# Nanobody design against an Imm5 domain-containing immunity protein

The target is an Imm5 domain-containing immunity protein from Bacillota.

Target sequence: MITKCKERHRMQSLPAELSNILNLAYEAMIAHPQHDLNLGYRRLIYEQLDPGTDIPPQKERDGLKRRVNLAILAAEKVLPFWEKVYPGNGLPQRCLQLARQVLHGQVDDNEAWKQRDLLWAKLVEMGNEDRENQAVQGAGFSAVQVLTAVLRDERFDPGQIDLNLTDADINPDEMDSAFFAAAAYADGAVWDDASDSGKRREFWEWWLKEAAPMVWGTLQNMTS

Starting nanobody, numbered sequentially: QVQLQESGGGLVQAGGSLRLSCAASGSDLRIDQMGWYRQAPGKEREFVAGINSEGFIYYADSVKGRFTISRDNDTVYLQMNSLKPEDTAVYYCAAIVAERGGRLRMTQYWGQGTQVTVSS

Here is the predicted structure of the unmutated complex.
Amino acid sequence: MITKCKERHRMQSLPAELSNILNLAYEAMIAHPQHDLNLGYRRLIYEQLDPGTDIPPQKERDGLKRRVNLAILAAEKVLPFWEKVYPGNGLPQRCLQLARQVLHGQVDDNEAWKQRDLLWAKLVEMGNEDRENQAVQGAGFSAVQVLTAVLRDERFDPGQIDLNLTDADINPDEMDSAFFAAAAYADGAVWDDASDSGKRREFWEWWLKEAAPMVWGTLQNMTS
Amino acid sequence: QVQLQESGGGLVQAGGSLRLSCAASGSDLRIDQMGWYRQAPGKEREFVAGINSEGFIYYADSVKGRFTISRDNDTVYLQMNSLKPEDTAVYYCAAIVAERGGRLRMTQYWGQGTQVTVSS
């Protein structure tokens, strides 16, 4: 079949440390009673996407680009839930566009923070009217948190990361794009009894097995 | 459950100054953003100034250089200098509060508003 031939490609290799962490995270997610991937594991993965200790601390760093691209992939995965309810409303696409612009130095950080906060407030206002639709709200918040990821450029010490840290331990404004995307895909957060743990497993499996490896491979080819 | 109490409005001559305050109260407050909006008669409510949980401060272009926002825990202030008649409006304090557990929710709370009138 032509489809099988196109998929028989694969020549990109992951660094052993990243590959090992992705496998560890996958096993932890499968073992989790609700098939969630704890925040601690996601933070460890984010740090393994930026392994360079000799890379200058500029916005053009490949590690930041990888983390932001992973956040974009998560938000795009659930964008159809938003488009079904709000056709013609481009709020999530605006968030993603701004994030890309900031990443490429086309919008200054102060203006981007202002726009991020206005978009966040708008999303909160819209949610007051449709707060029962977790898929839509998760899709919207996931998109805004892509912009937040590029602006915060948050780094963690791998030796201090608590793998038991969960999203329930932090405030929603601190949650990442992947958390909100997983919640959208599962029709609720992991602590919501109405959410679908099978859908959550599907989301995290895709994120660990496809999205994270993809953002590594994409940037490996940019320096040639 | 979250209550916002504004104070400091009033009548002032053009070129004068006013300082607005807004105190947030309630149990278990987790305040994300705080800020100020204003609404003049017959106009839509407009953003004035904001401060987020990262400490980032931002202003509407119309007030930049004249107004200063600051925050001390759950209280936000707006120092308004060089006031103009076009600054006349009801000023509203706003706060976004993160709710824990259950459905994903964040709620924007509003104060009752305080009148600022700038005479020529």

All structures and outcomes here are computed, each effect coming from a comparison of predicted interfaces rather than a measurement.

## CDR2 and CDR3 at the target's helices

Problem: The binder's N52, in CDR2, hydrogen-bonds to target D117. Does N52R make the association less stable?

Solution: Yes, predicted stability falls. Arginine forms salt bridges with target D117 and D173, but nears target R116, and binder Q33 loses its hydrogen bond to D117. These costs may outweigh the gains.

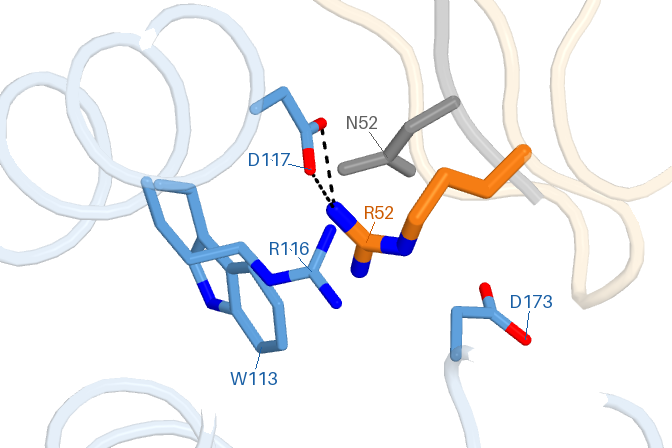
N52R with target W113, R116, D117 and D173; close-ups show the old side chain gray, the new orange and the target blue. Each close-up shows one of several predicted models, with close polar atoms joined by dashes; the text counts only contacts that most of the models share.

Problem: In CDR3, A98 rests against target P172. Would you keep the A98V variant or drop it?

Solution: Drop it; predicted binding suffers. Valine still touches only P172, so its bulk apparently adds nothing useful.

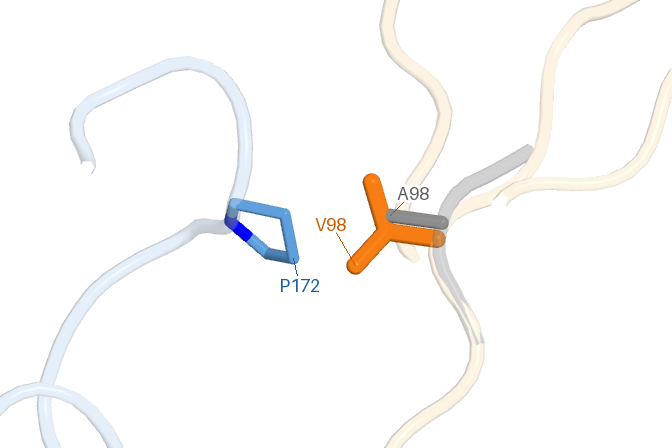
A98V with target P172.

Problem: N52 bonds to target D117, while Q108 in CDR3 grazes target A121 and V124. Could N52R+Q108M weaken the interaction?

Solution: Unlikely; it is predicted to strengthen it, and this becomes the running best. R52 pairs with D117. M108 lies against target A121 and E125, its backbone bonding to target N128. Since N52R alone fared worse, methionine's closer fit probably supplies the gain, alone or together with R52.

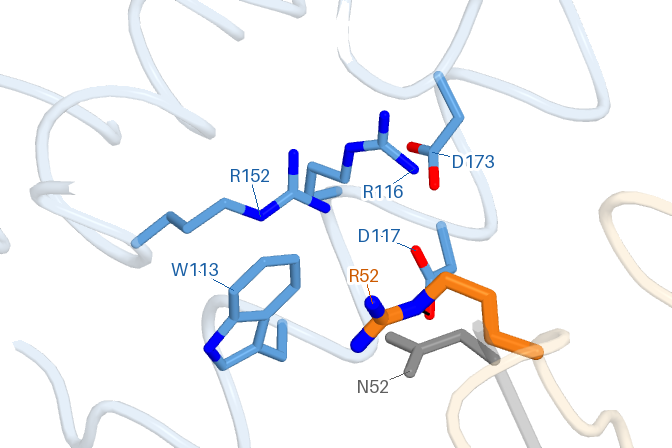
N52R with target W113, R116, D117, R152 and D173.

Problem: R52 now leans on target W113 and pairs with D117. Does R52A make the association less stable?

Solution: Yes, much less stable in the prediction. Alanine scarcely reaches D117, suggesting that this position needs a longer, polar side chain.

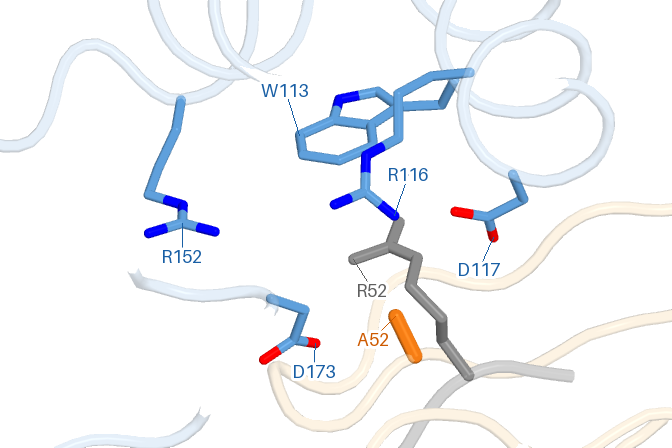
R52A with target W113, R116, D117, R152 and D173.

## Along CDR3

Problem: The binder's T107 hydrogen-bonds to target R131. Would you keep T107R or drop it?

Solution: Keep it; predicted binding improves, making this the running best. Arginine only brushes target V124 and N128, which explains little. The benefit may be indirect: binder R103 gains a backbone hydrogen bond to target W191, and binder L104 meets target Q137.

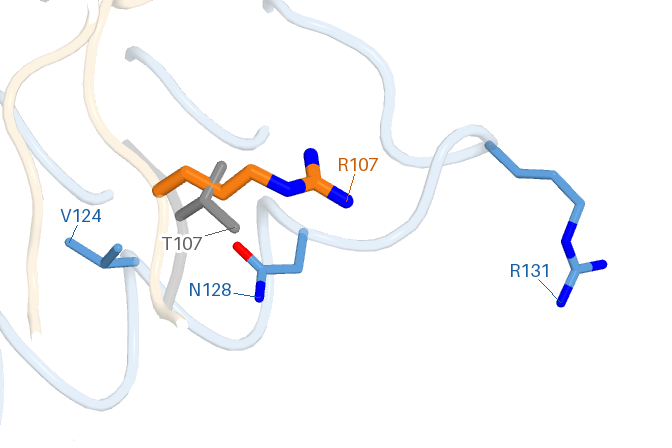
T107R with target V124, N128 and R131.

Problem: The binder's M106 nestles among target W120, V124 and P172. Could M106F weaken the interaction?

Solution: Yes, the prediction is weaker. Phenylalanine additionally reaches target F141 and F180, but those new R103 and L104 contacts vanish, as does binder R45's salt bridge to target E125. The rigid ring may displace the loop.

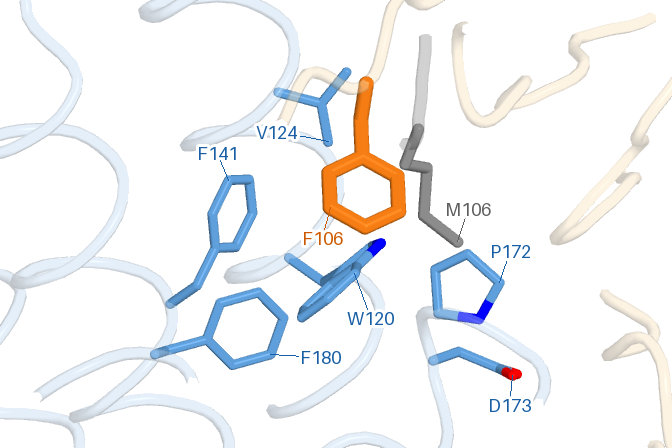
M106F with target W120, V124, F141, P172, D173 and F180.

## CDR2 and its partner loop, CDR3

Problem: Y58 in CDR2 covers target K114 and D117, and R107 skims target V124 and N128. Does Y58F+R107T make the association less stable?

Solution: No, predicted stability is about the same, and the running best stands. F58 keeps both contacts and adds target L118, while T107 touches little. The hydroxyl at 58 may be dispensable, though the replacements could offset each other.

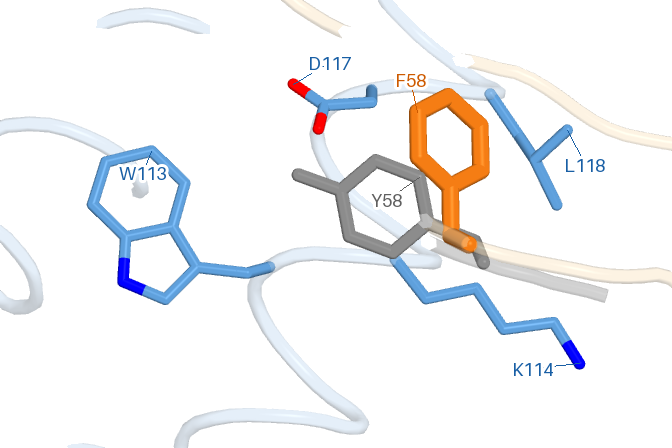
Y58F with target W113, K114, D117 and L118.

Problem: With Y58 still against target K114 and D117, would you keep Y58Q or drop it?

Solution: Drop it; predicted binding suffers greatly. Glutamine retains only K114. An aromatic ring, which phenylalanine preserves, seems to be what this surface needs.

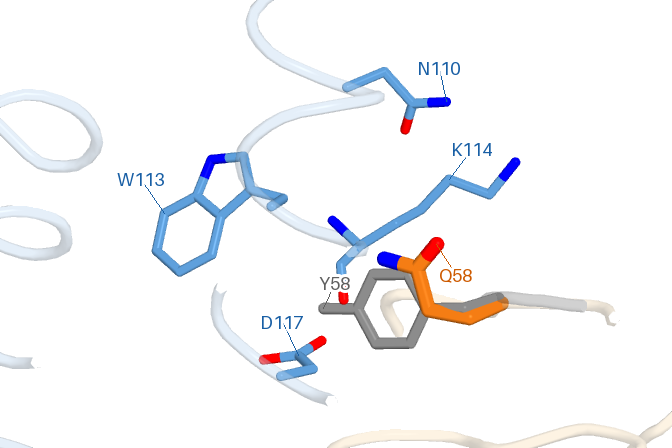
Y58Q with target N110, W113, K114 and D117.

Problem: In CDR3, R105 lies on target W191, and M108 contacts target E125 and N128. Could R105V+M108K weaken the interaction?

Solution: Yes, it is predicted to weaken it severely. V105 adds target P172 and F180, and K108 forms a salt bridge with E125, but binder R45 loses its own. Lysine may merely displace an existing partner, although neither replacement can be blamed individually.

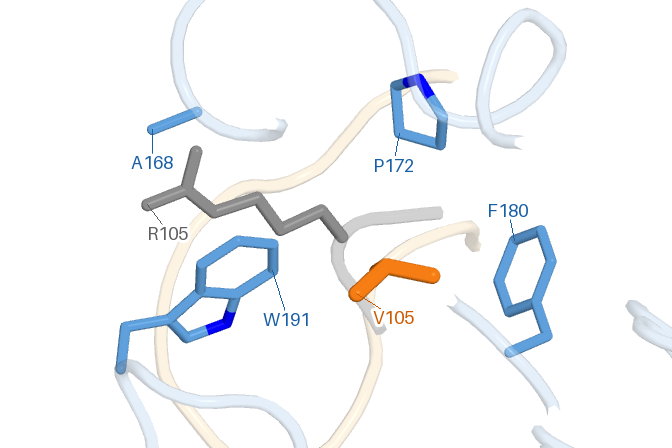
R105V with target A168, P172, F180 and W191.

## CDR1 and the neighbouring loops

Problem: R30 in CDR1 grazes target N171, while R52 engages target W113 and D117. Does R30H+R52Y make the association less stable?

Solution: Yes, modelled stability declines. H30 remains peripheral. Y52 touches D117 without a salt bridge, and binder Y59 and D61 lose their bonds to target K114. Losing arginine at 52 is a plausible cause, but is not isolated here.

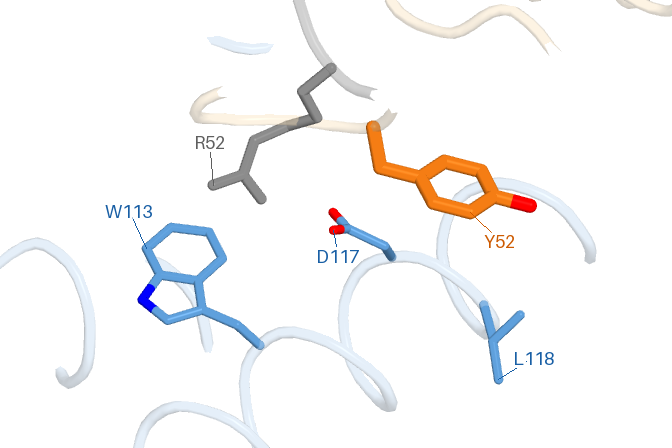
R52Y with target W113, D117 and L118.

Problem: In CDR1, D32 sits against target D173, another negative charge. Would you keep D32R or drop it?

Solution: Keep it; predicted binding improves, giving a new running best. Arginine contacts target N171 and forms salt bridges with D173 and E174, probably turning repulsion into attraction.

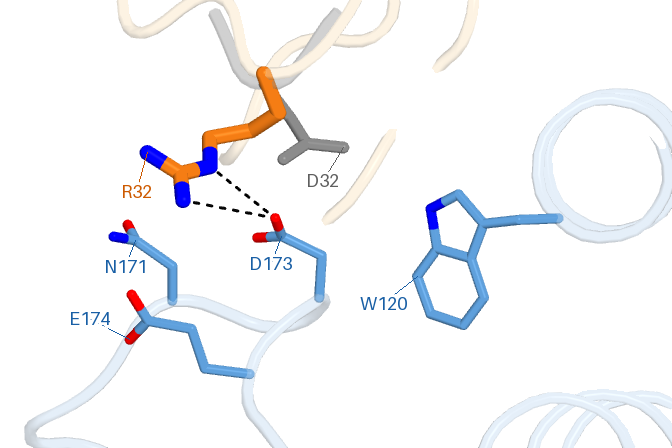
D32R with target W120, N171, D173 and E174.

Problem: G102 in CDR3 makes only glancing contact with target W191. Could G102N weaken the interaction?

Solution: Unlikely; predicted binding stays similar, and glycine is retained. Asparagine is just as marginal, suggesting this side chain contributes little.

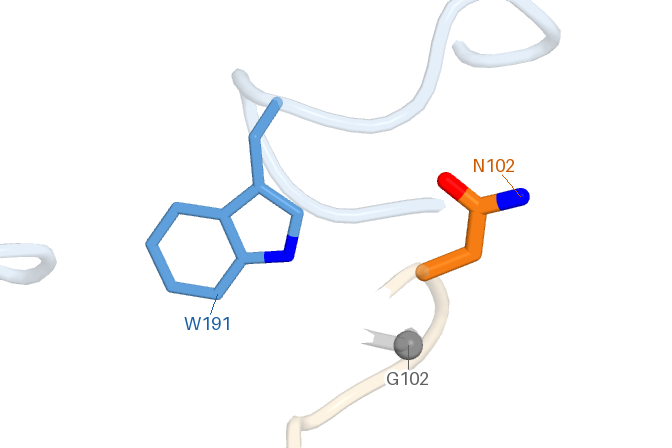
G102N with target W191.

Problem: R32 pairs with target D173 and E174. Does R32T make the association less stable?

Solution: Yes, the computed association is less stable. Threonine touches D173 but forms neither salt bridge, so positive charge and reach likely matter beyond simply removing aspartate.

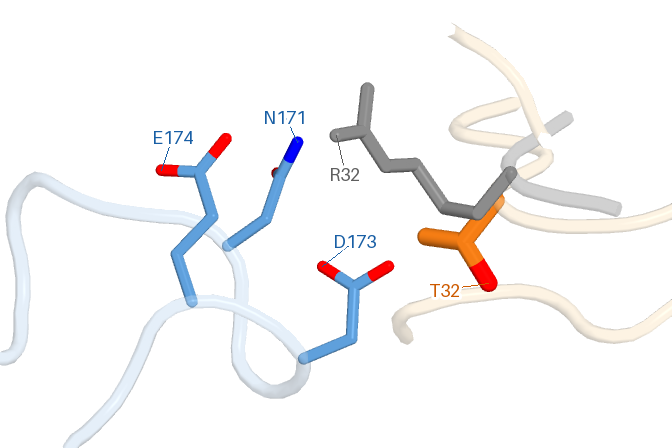
R32T with target N171, D173 and E174.

Problem: F56 in CDR2 rests on target N110 and W113. Would you keep F56Y or drop it?

Solution: Drop it; predicted binding suffers. Tyrosine stays on W113 and trades its snug contact with N110 for a hydrogen bond to that residue's backbone. The bond may not repay removing water from the hydroxyl.

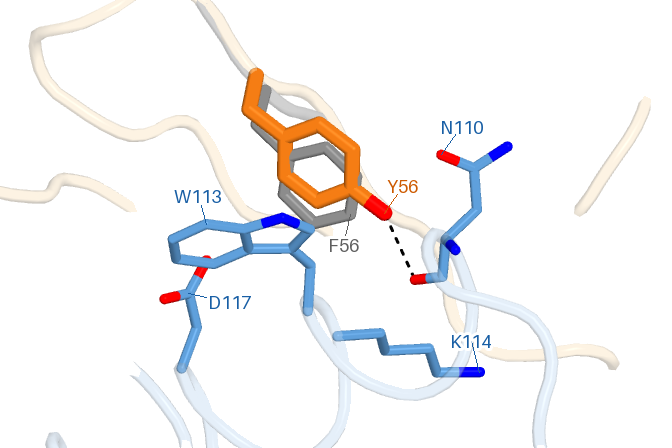
F56Y with target N110, W113, K114 and D117.

Problem: Q33 in CDR1 lightly touches target R116, D117, W120 and A121. Could Q33E weaken the interaction?

Solution: Yes, weakening is predicted. Glutamate places a negative charge beside D117, which probably repels it.

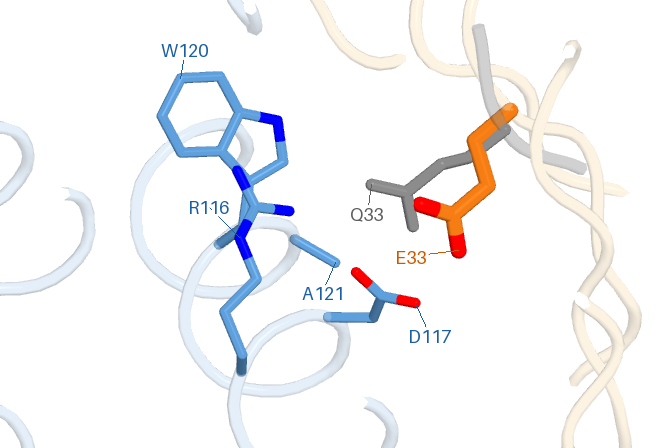
Q33E with target R116, D117, W120 and A121.

## What the target wants

The overall best carries D32R+N52R+T107R+Q108M and is predicted to bind far better than the start, with a confidently modelled interface.

Final sequence: QVQLQESGGGLVQAGGSLRLSCAASGSDLRIRQMGWYRQAPGKEREFVAGIRSEGFIYYADSVKGRFTISRDNDTVYLQMNSLKPEDTAVYYCAAIVAERGGRLRMRMYWGQGTQVTVSS

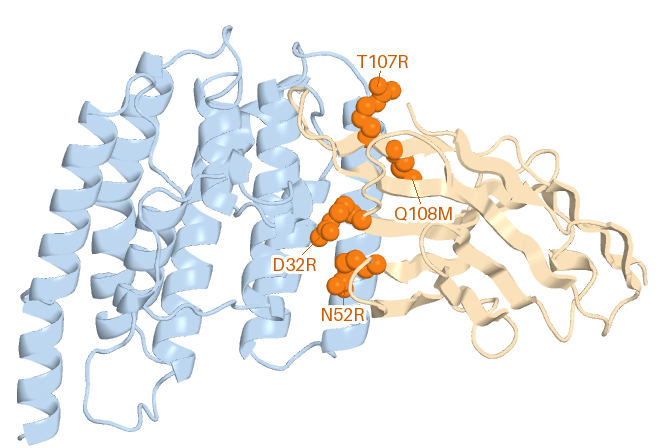
The final complex, target pale blue and binder pale orange, with side chains that differ from the start as orange spheres.

The predictions favor long, positive side chains facing the target's acids: binder R32 at D173 and E174, and R52 at D117, though R52 is favored only in designs with M108. Binder R45 and R103 add salt bridges to target E125 and D192.

They also favor aromatic rings in CDR2, with phenylalanine at 56 against target W113 and tyrosine, or possibly phenylalanine, at 58 against target K114 and D117. In CDR3, flexible methionines suit 106, by target W120 and V124, and 108, by target E125. Arginine at 107 appears to help indirectly.

The predictions disfavor acids at binder 32 and 33, alanine at 52, glutamine at 58, tyrosine at 56 and the bulkier replacements tried at 98 and 106. An added contact or salt bridge can accompany weaker predicted binding, especially when neighbouring residues lose theirs.